# Mutating a minibinder against a reverse gyrase domain

The target was the helicase ATP-binding domain of reverse gyrase subunit B from Nanoarchaeum equitans.

Target sequence: FIRAYKGYSFSIIAPTGMGKTTFALVNALYWGKKGKKVYIIVPTRTLVKQLYEKINVFAERVGFDNIIVAYYGNNKQKKEAKELIKDGAFSILITSNQFLSRNFDLLKNNYFDIIFADDVDSIMKSSKNIDRILYLLGFSETTIEKAMQLIKLKISGKDLE

Starting minibinder: MRPLLVINFTRESGIRMLRYVRRRHREEGRLTPELERFFRDKIAALERGELPDGYLAIPLPER

All structures and outcomes here were predicted by a model rather than measured, and real binding may differ.

## 1. R63W

R63W, at the binder's C-terminus, scored far below the starting design. Arginine had rested against target Y111 and L137 and hydrogen-bonded to the backbone of F112 and L136. Tryptophan lay on target G138 and F139 instead, probably because its rigid ring could not match arginine's reach and multiple hydrogen-bond donors.

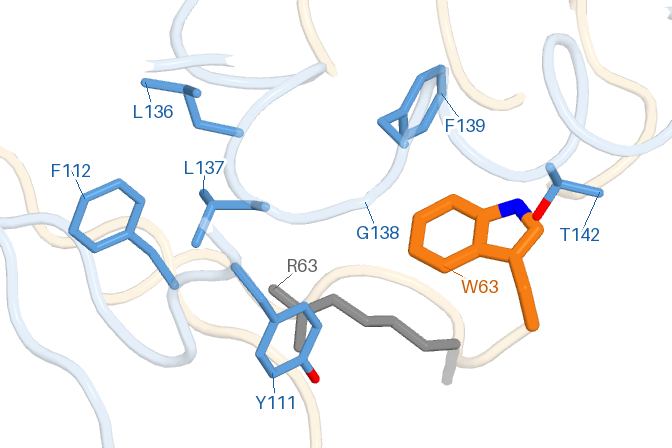
R63W near target Y111, L137 and F139, with the old side chain gray, the new one orange and target residues blue. In every panel, a dashed line is a polar contact in that particular model; the description keeps to bonds found in a majority of the models.

## 2. H25Y

With H25Y, in the binder's first helix, the modelled interface improved. Both rings contacted target F139, but binder V21 now joined in, suggesting that the larger tyrosine favored a snugger fit around that phenylalanine. This mutant became the working design.

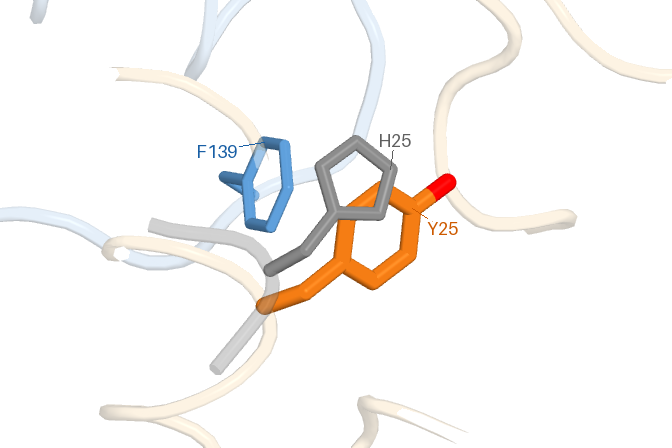
H25Y beside target F139.

## 3. R24P

The neighboring helix mutation R24P scored far below the working design. Proline still touched target F139 and reached T143, but arginine's salt bridge to target D131 and hydrogen bond to the S140 backbone disappeared. Lacking an amide hydrogen, proline may also have distorted the helix.

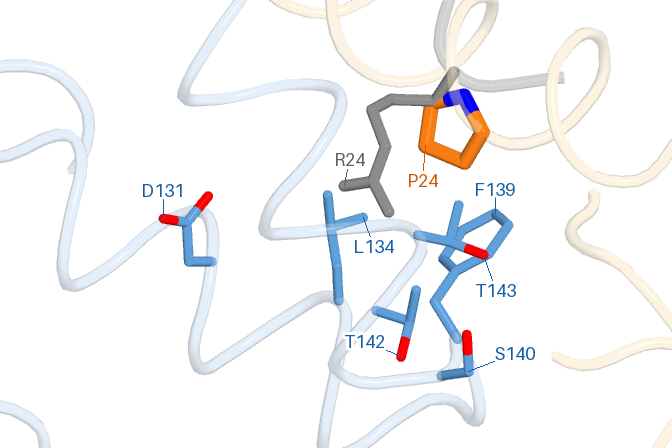
R24P with target D131, F139, S140 and T143.

## 4. L4G

The modelled interface deteriorated with L4G, in the binder's first strand. Leucine had covered target I114 while its backbone paired with D113 and I115. Glycine kept only the pairing with I115. Having no side chain and a flexible backbone, it probably loosened this end of the strand.

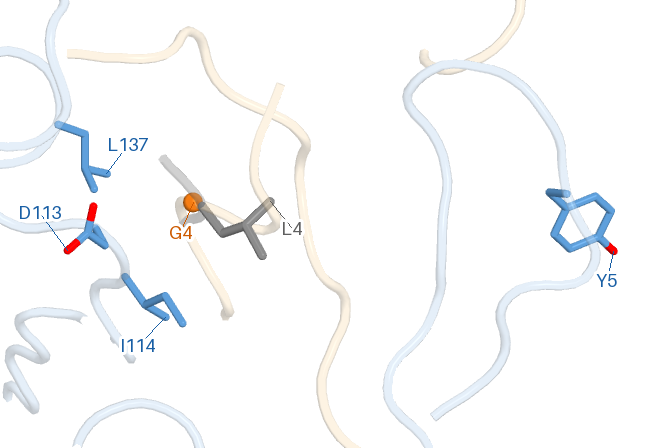
L4G near target D113 and I114.

## 5. R24K and R63V

A mutant combining R24K in the first helix with R63V at the C-terminus scored far below the working design. Lysine preserved the salt bridge to target D131 but not the bond to the S140 backbone, while the short valine made no lasting contact with the target. Either loss could have contributed.

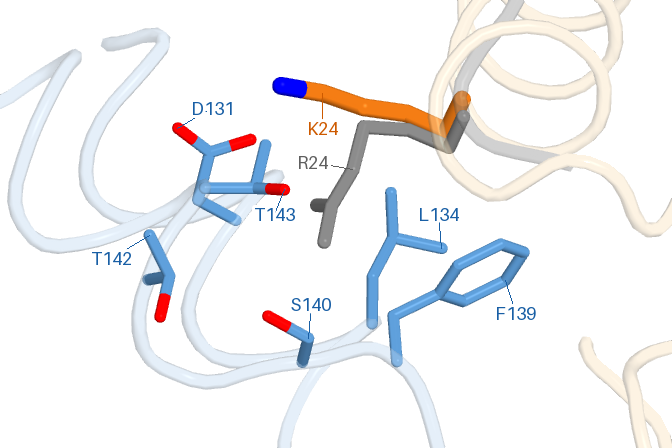
R24K with target D131, L134, F139 and S140.

## 6. E28L

E28L, late in the first helix, made the modelled interface deteriorate. Glutamate had hydrogen-bonded to both the side chain and backbone of target S140. Leucine touched target F139 and E141, but its hydrocarbon side chain could not form those bonds, a likely reason for the decline.

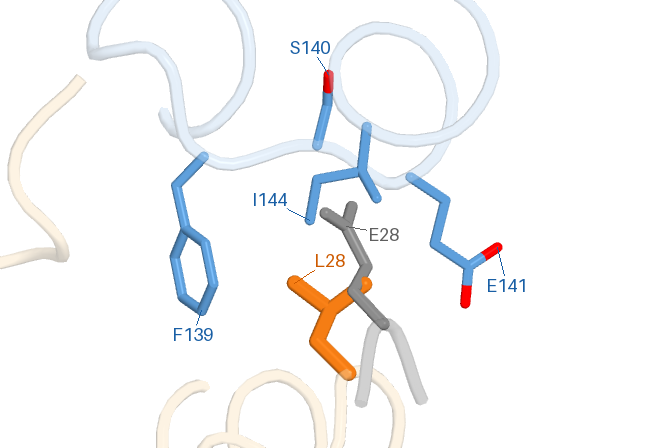
E28L beside target F139, S140 and E141.

## 7. R63M

The terminal mutation R63M scored below the working design. Methionine touched only target G138, giving up arginine's contacts with Y111, L137 and the L136 backbone. As with tryptophan, a hydrophobic replacement seemed a poor substitute for a long, charged hydrogen-bond donor.

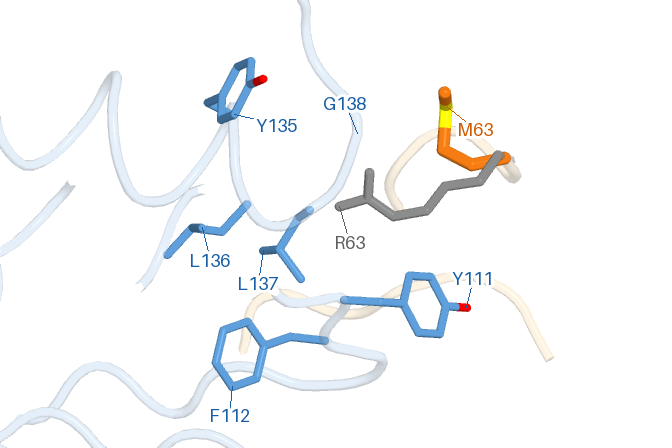
R63M with target Y111, L136, L137 and G138.

## 8. E28Y and R63E

When E28Y in the first helix accompanied the terminal R63E, the modelled interface deteriorated. Tyrosine met target F139 and E141 without bonding to S140, and glutamate left arginine's site, merely grazing target T143. The binder also shifted on the target, so the cost could not be assigned to either mutation.

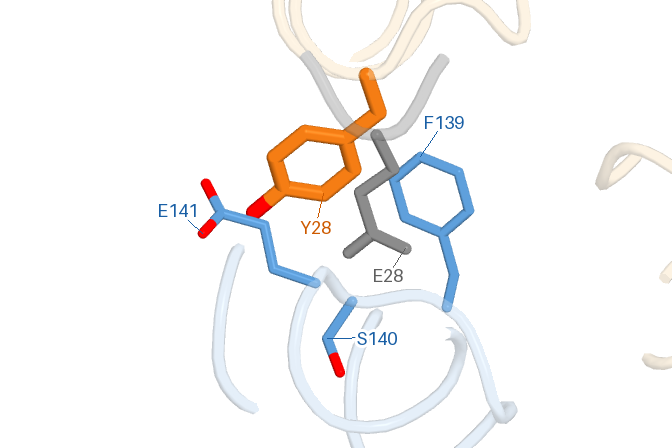
E28Y near target F139, S140 and E141.

## 9. S13A

S13A, early in the first helix, scored below the working design. The mutation removed a hydroxyl group, yet serine and alanine both only brushed target V120, D121 and M124. The contacts did not explain the drop.

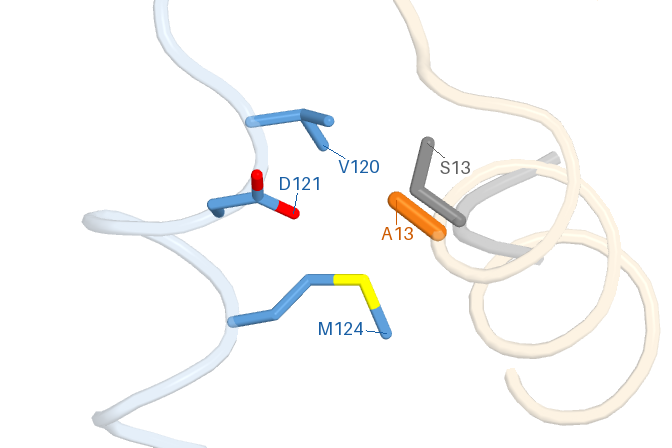
S13A facing target V120, D121 and M124.

## 10. S13T and D53E

Together, S13T in the first helix and D53E in a loop scored above the working design. Threonine settled against target V120 and M124, which serine had only skimmed, and its extra methyl group plausibly suited these hydrophobic partners. Binder position 53 had no stable target contact before or after. Neither mutation was tested alone, so the credit remained uncertain, and both were carried forward.

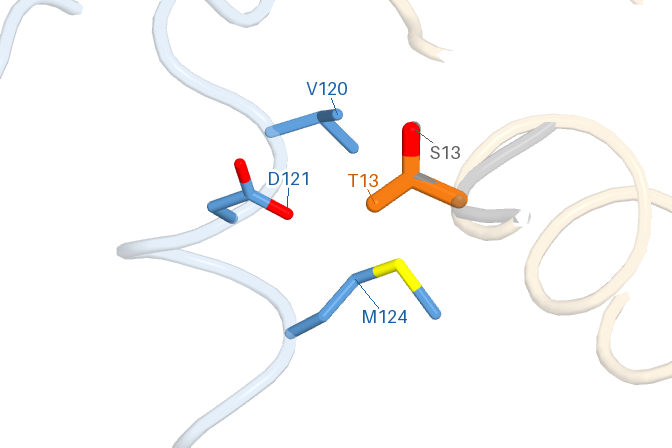
S13T facing target V120, D121 and M124.

## 11. V6E and L35F

The modelled interface deteriorated sharply with V6E in the first strand and L35F in the second helix. Glutamate retained valine's backbone pairing and contact with target F116, even adding a salt bridge to target R3 and a hydrogen bond to Y5. Binder position 35 made no consistent target contact either way. A charge against a hydrophobic surface may have been costly, or phenylalanine may have crowded the binder's own fold.

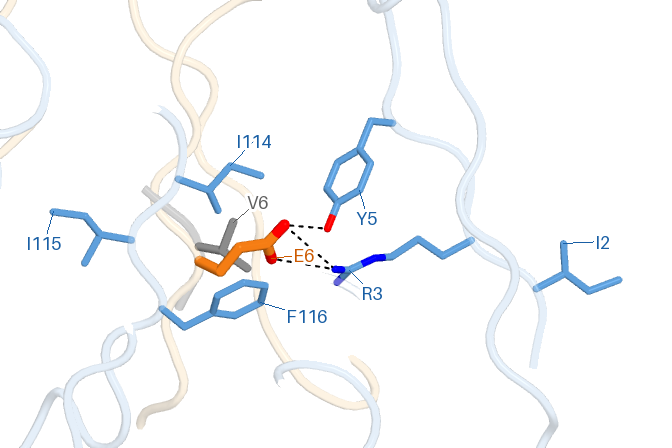
V6E among target R3, Y5, I115 and F116.

## 12. F38Y

F38Y, in the second helix, scored below the working design. Phenylalanine had leaned on target S9, whereas tyrosine made only faint contact with F10, and binder L5 lost touch with target L137. The added hydroxyl may have been hard to accommodate.

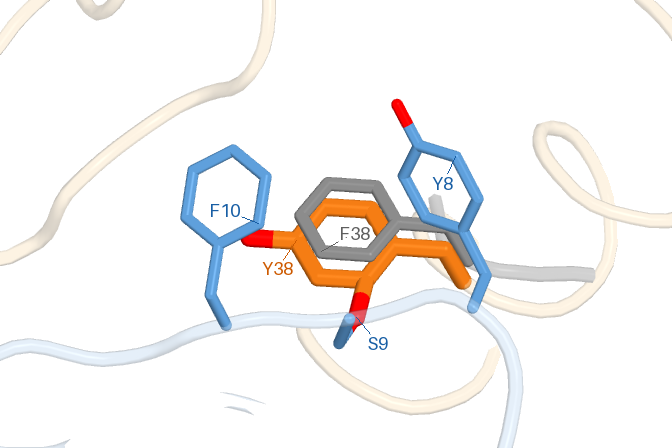
F38Y near target Y8, S9 and F10.

## 13. L56F

After L56F, in the second strand, the modelled interface deteriorated greatly. Leucine had sat against target F10, but phenylalanine met the polar S11 instead, and binder T13 parted from target V120 and M124. The bulkier ring apparently fitted poorly despite being hydrophobic too.

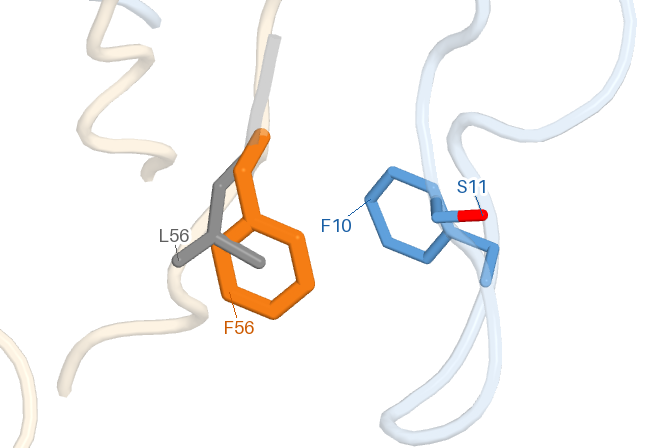
L56F beside target F10 and S11.

## 14. Y55F

Y55F, also in the second strand, scored about level with the working design and was not kept. The ring still lay against target K20 and F23, although the hydrogen bond to the K20 backbone was gone. The hydroxyl therefore seemed to contribute little.

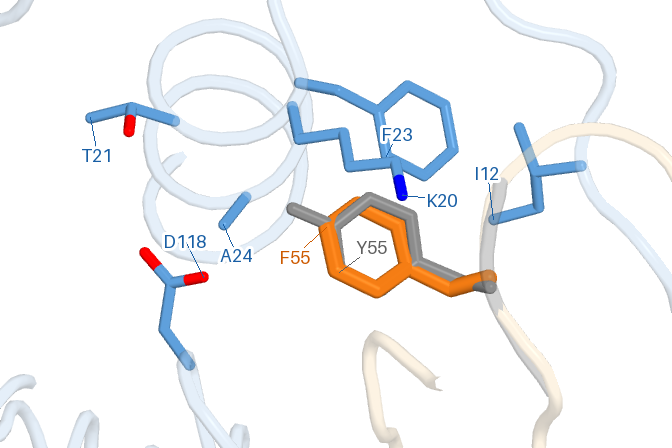
Y55F with target K20, F23 and D118.

## 15. Y55P

At the same position, Y55P scored below the working design. Proline kept the contact with target F23 but lost K20, and binder T13 again separated from target V120 and M124. Since phenylalanine had been tolerated, the likely causes were the missing aromatic ring or proline's constraint on the strand.

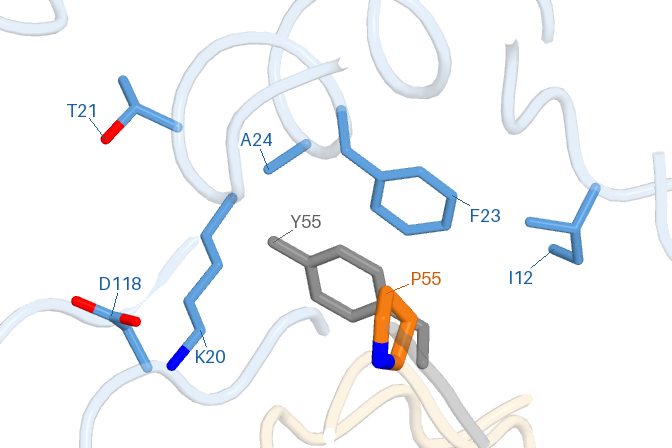
Y55P with target K20, F23 and D118.

## 16. L60M

L60M, in the binder's C-terminal loop, improved the modelled interface. Methionine kept leucine's contacts with target L137 and F139 and added L134, while binder R30 gained a hydrogen bond to the backbone of target G138. The longer, unbranched side chain probably reached across this hydrophobic patch more easily. The mutation joined the working design.

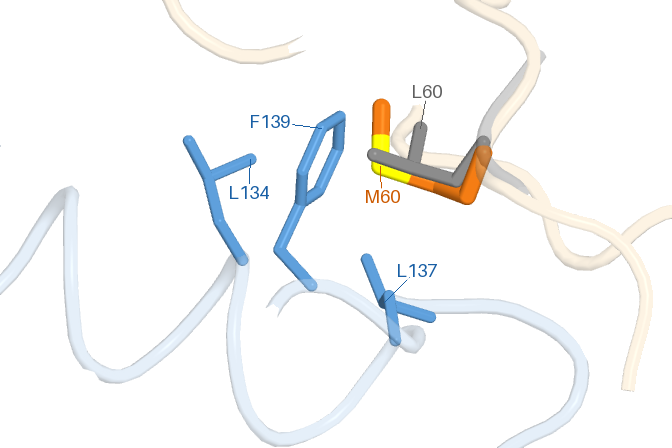
L60M against target L134, L137 and F139.

## 17. L5Y

The first-strand mutant L5Y scored far below the working design. Leucine had nestled against target I115 and L137. Tyrosine instead contacted target I114 and F116 and paired with the backbone of I115 and A117, previously the partners of binder V6. The binder moved as well, suggesting that the large ring had forced the strand out of register.

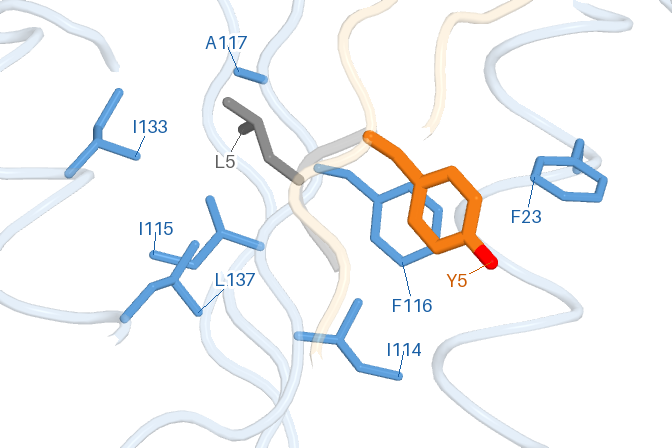
L5Y among target I114, I115, F116, A117 and L137.

## 18. E28L and A57M

Pairing E28L in the first helix with A57M in the second strand made the modelled interface deteriorate severely. Leucine again forfeited the hydrogen bonds to target S140, while methionine kept alanine's contact with target F10 and added I12. E28L had already been unfavorable in an earlier working design, but the effect of A57M alone remained unknown.

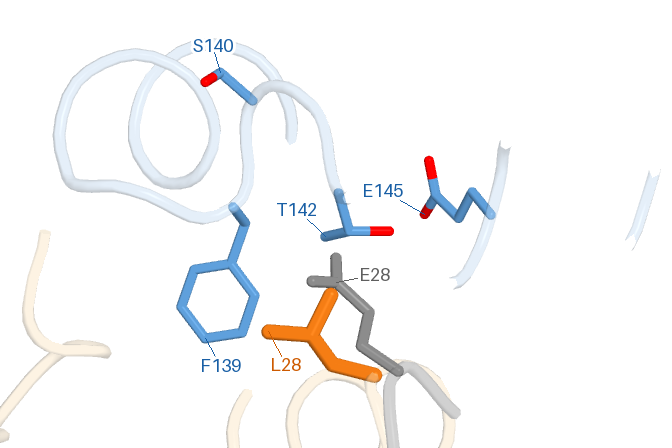
E28L near target F139, S140 and T142.

## 19. P59M and P61I

P59M in the second strand, with P61I in the following loop, scored far below the working design. Methionine found new contacts with target Y8, S9 and F10, while isoleucine met Y8 in place of proline's partners, target G138 and F139. The binder changed position, perhaps because the two rigid prolines had helped orient its tail.

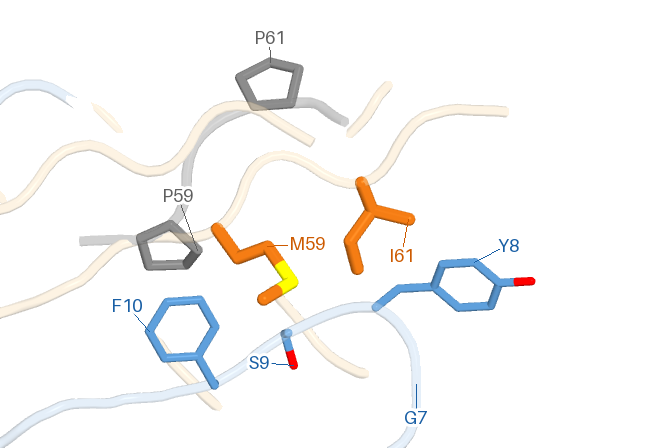
P59M and P61I near target Y8, S9 and F10, with the old binder superimposed on the new pose.

## The resulting design

The best design carried H25Y, S13T, D53E and L60M, and it scored far above the starting minibinder.

Final sequence: MRPLLVINFTRETGIRMLRYVRRRYREEGRLTPELERFFRDKIAALERGELPEGYLAIPMPER

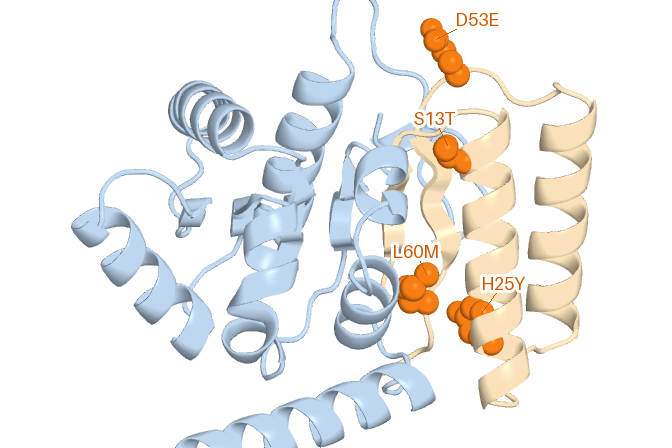
The final complex, with the target pale blue, the binder pale orange and side chains that differ from the start as orange spheres.

## What this target wants from a binder

The predictions favored a binder strand paired with the backbone of target D113, I115 and A117, bearing moderately sized hydrophobic side chains at binder positions 4, 5 and 6. They also favored covering the target patch of L134, L137 and F139, with an aromatic Y25 and a flexible M60 on the binder. Around that patch, the preferred binder residues were polar: R24 for target D131, E28 for target S140, and R63 near target Y111 and D113.

Elsewhere, the model preferred an aromatic ring at binder position 55, with or without a hydroxyl, along with leucine at 56 and phenylalanine at 38. Binder T13 appeared to suit target V120 and M124, although it was introduced only alongside D53E.

The predictions argued against putting glycine or proline into the contacting strands and helix, enlarging binder L5 or L56 to aromatic rings, and trading the polar anchors for hydrophobic side chains. New contacts seemed most useful when they left the existing fit largely intact.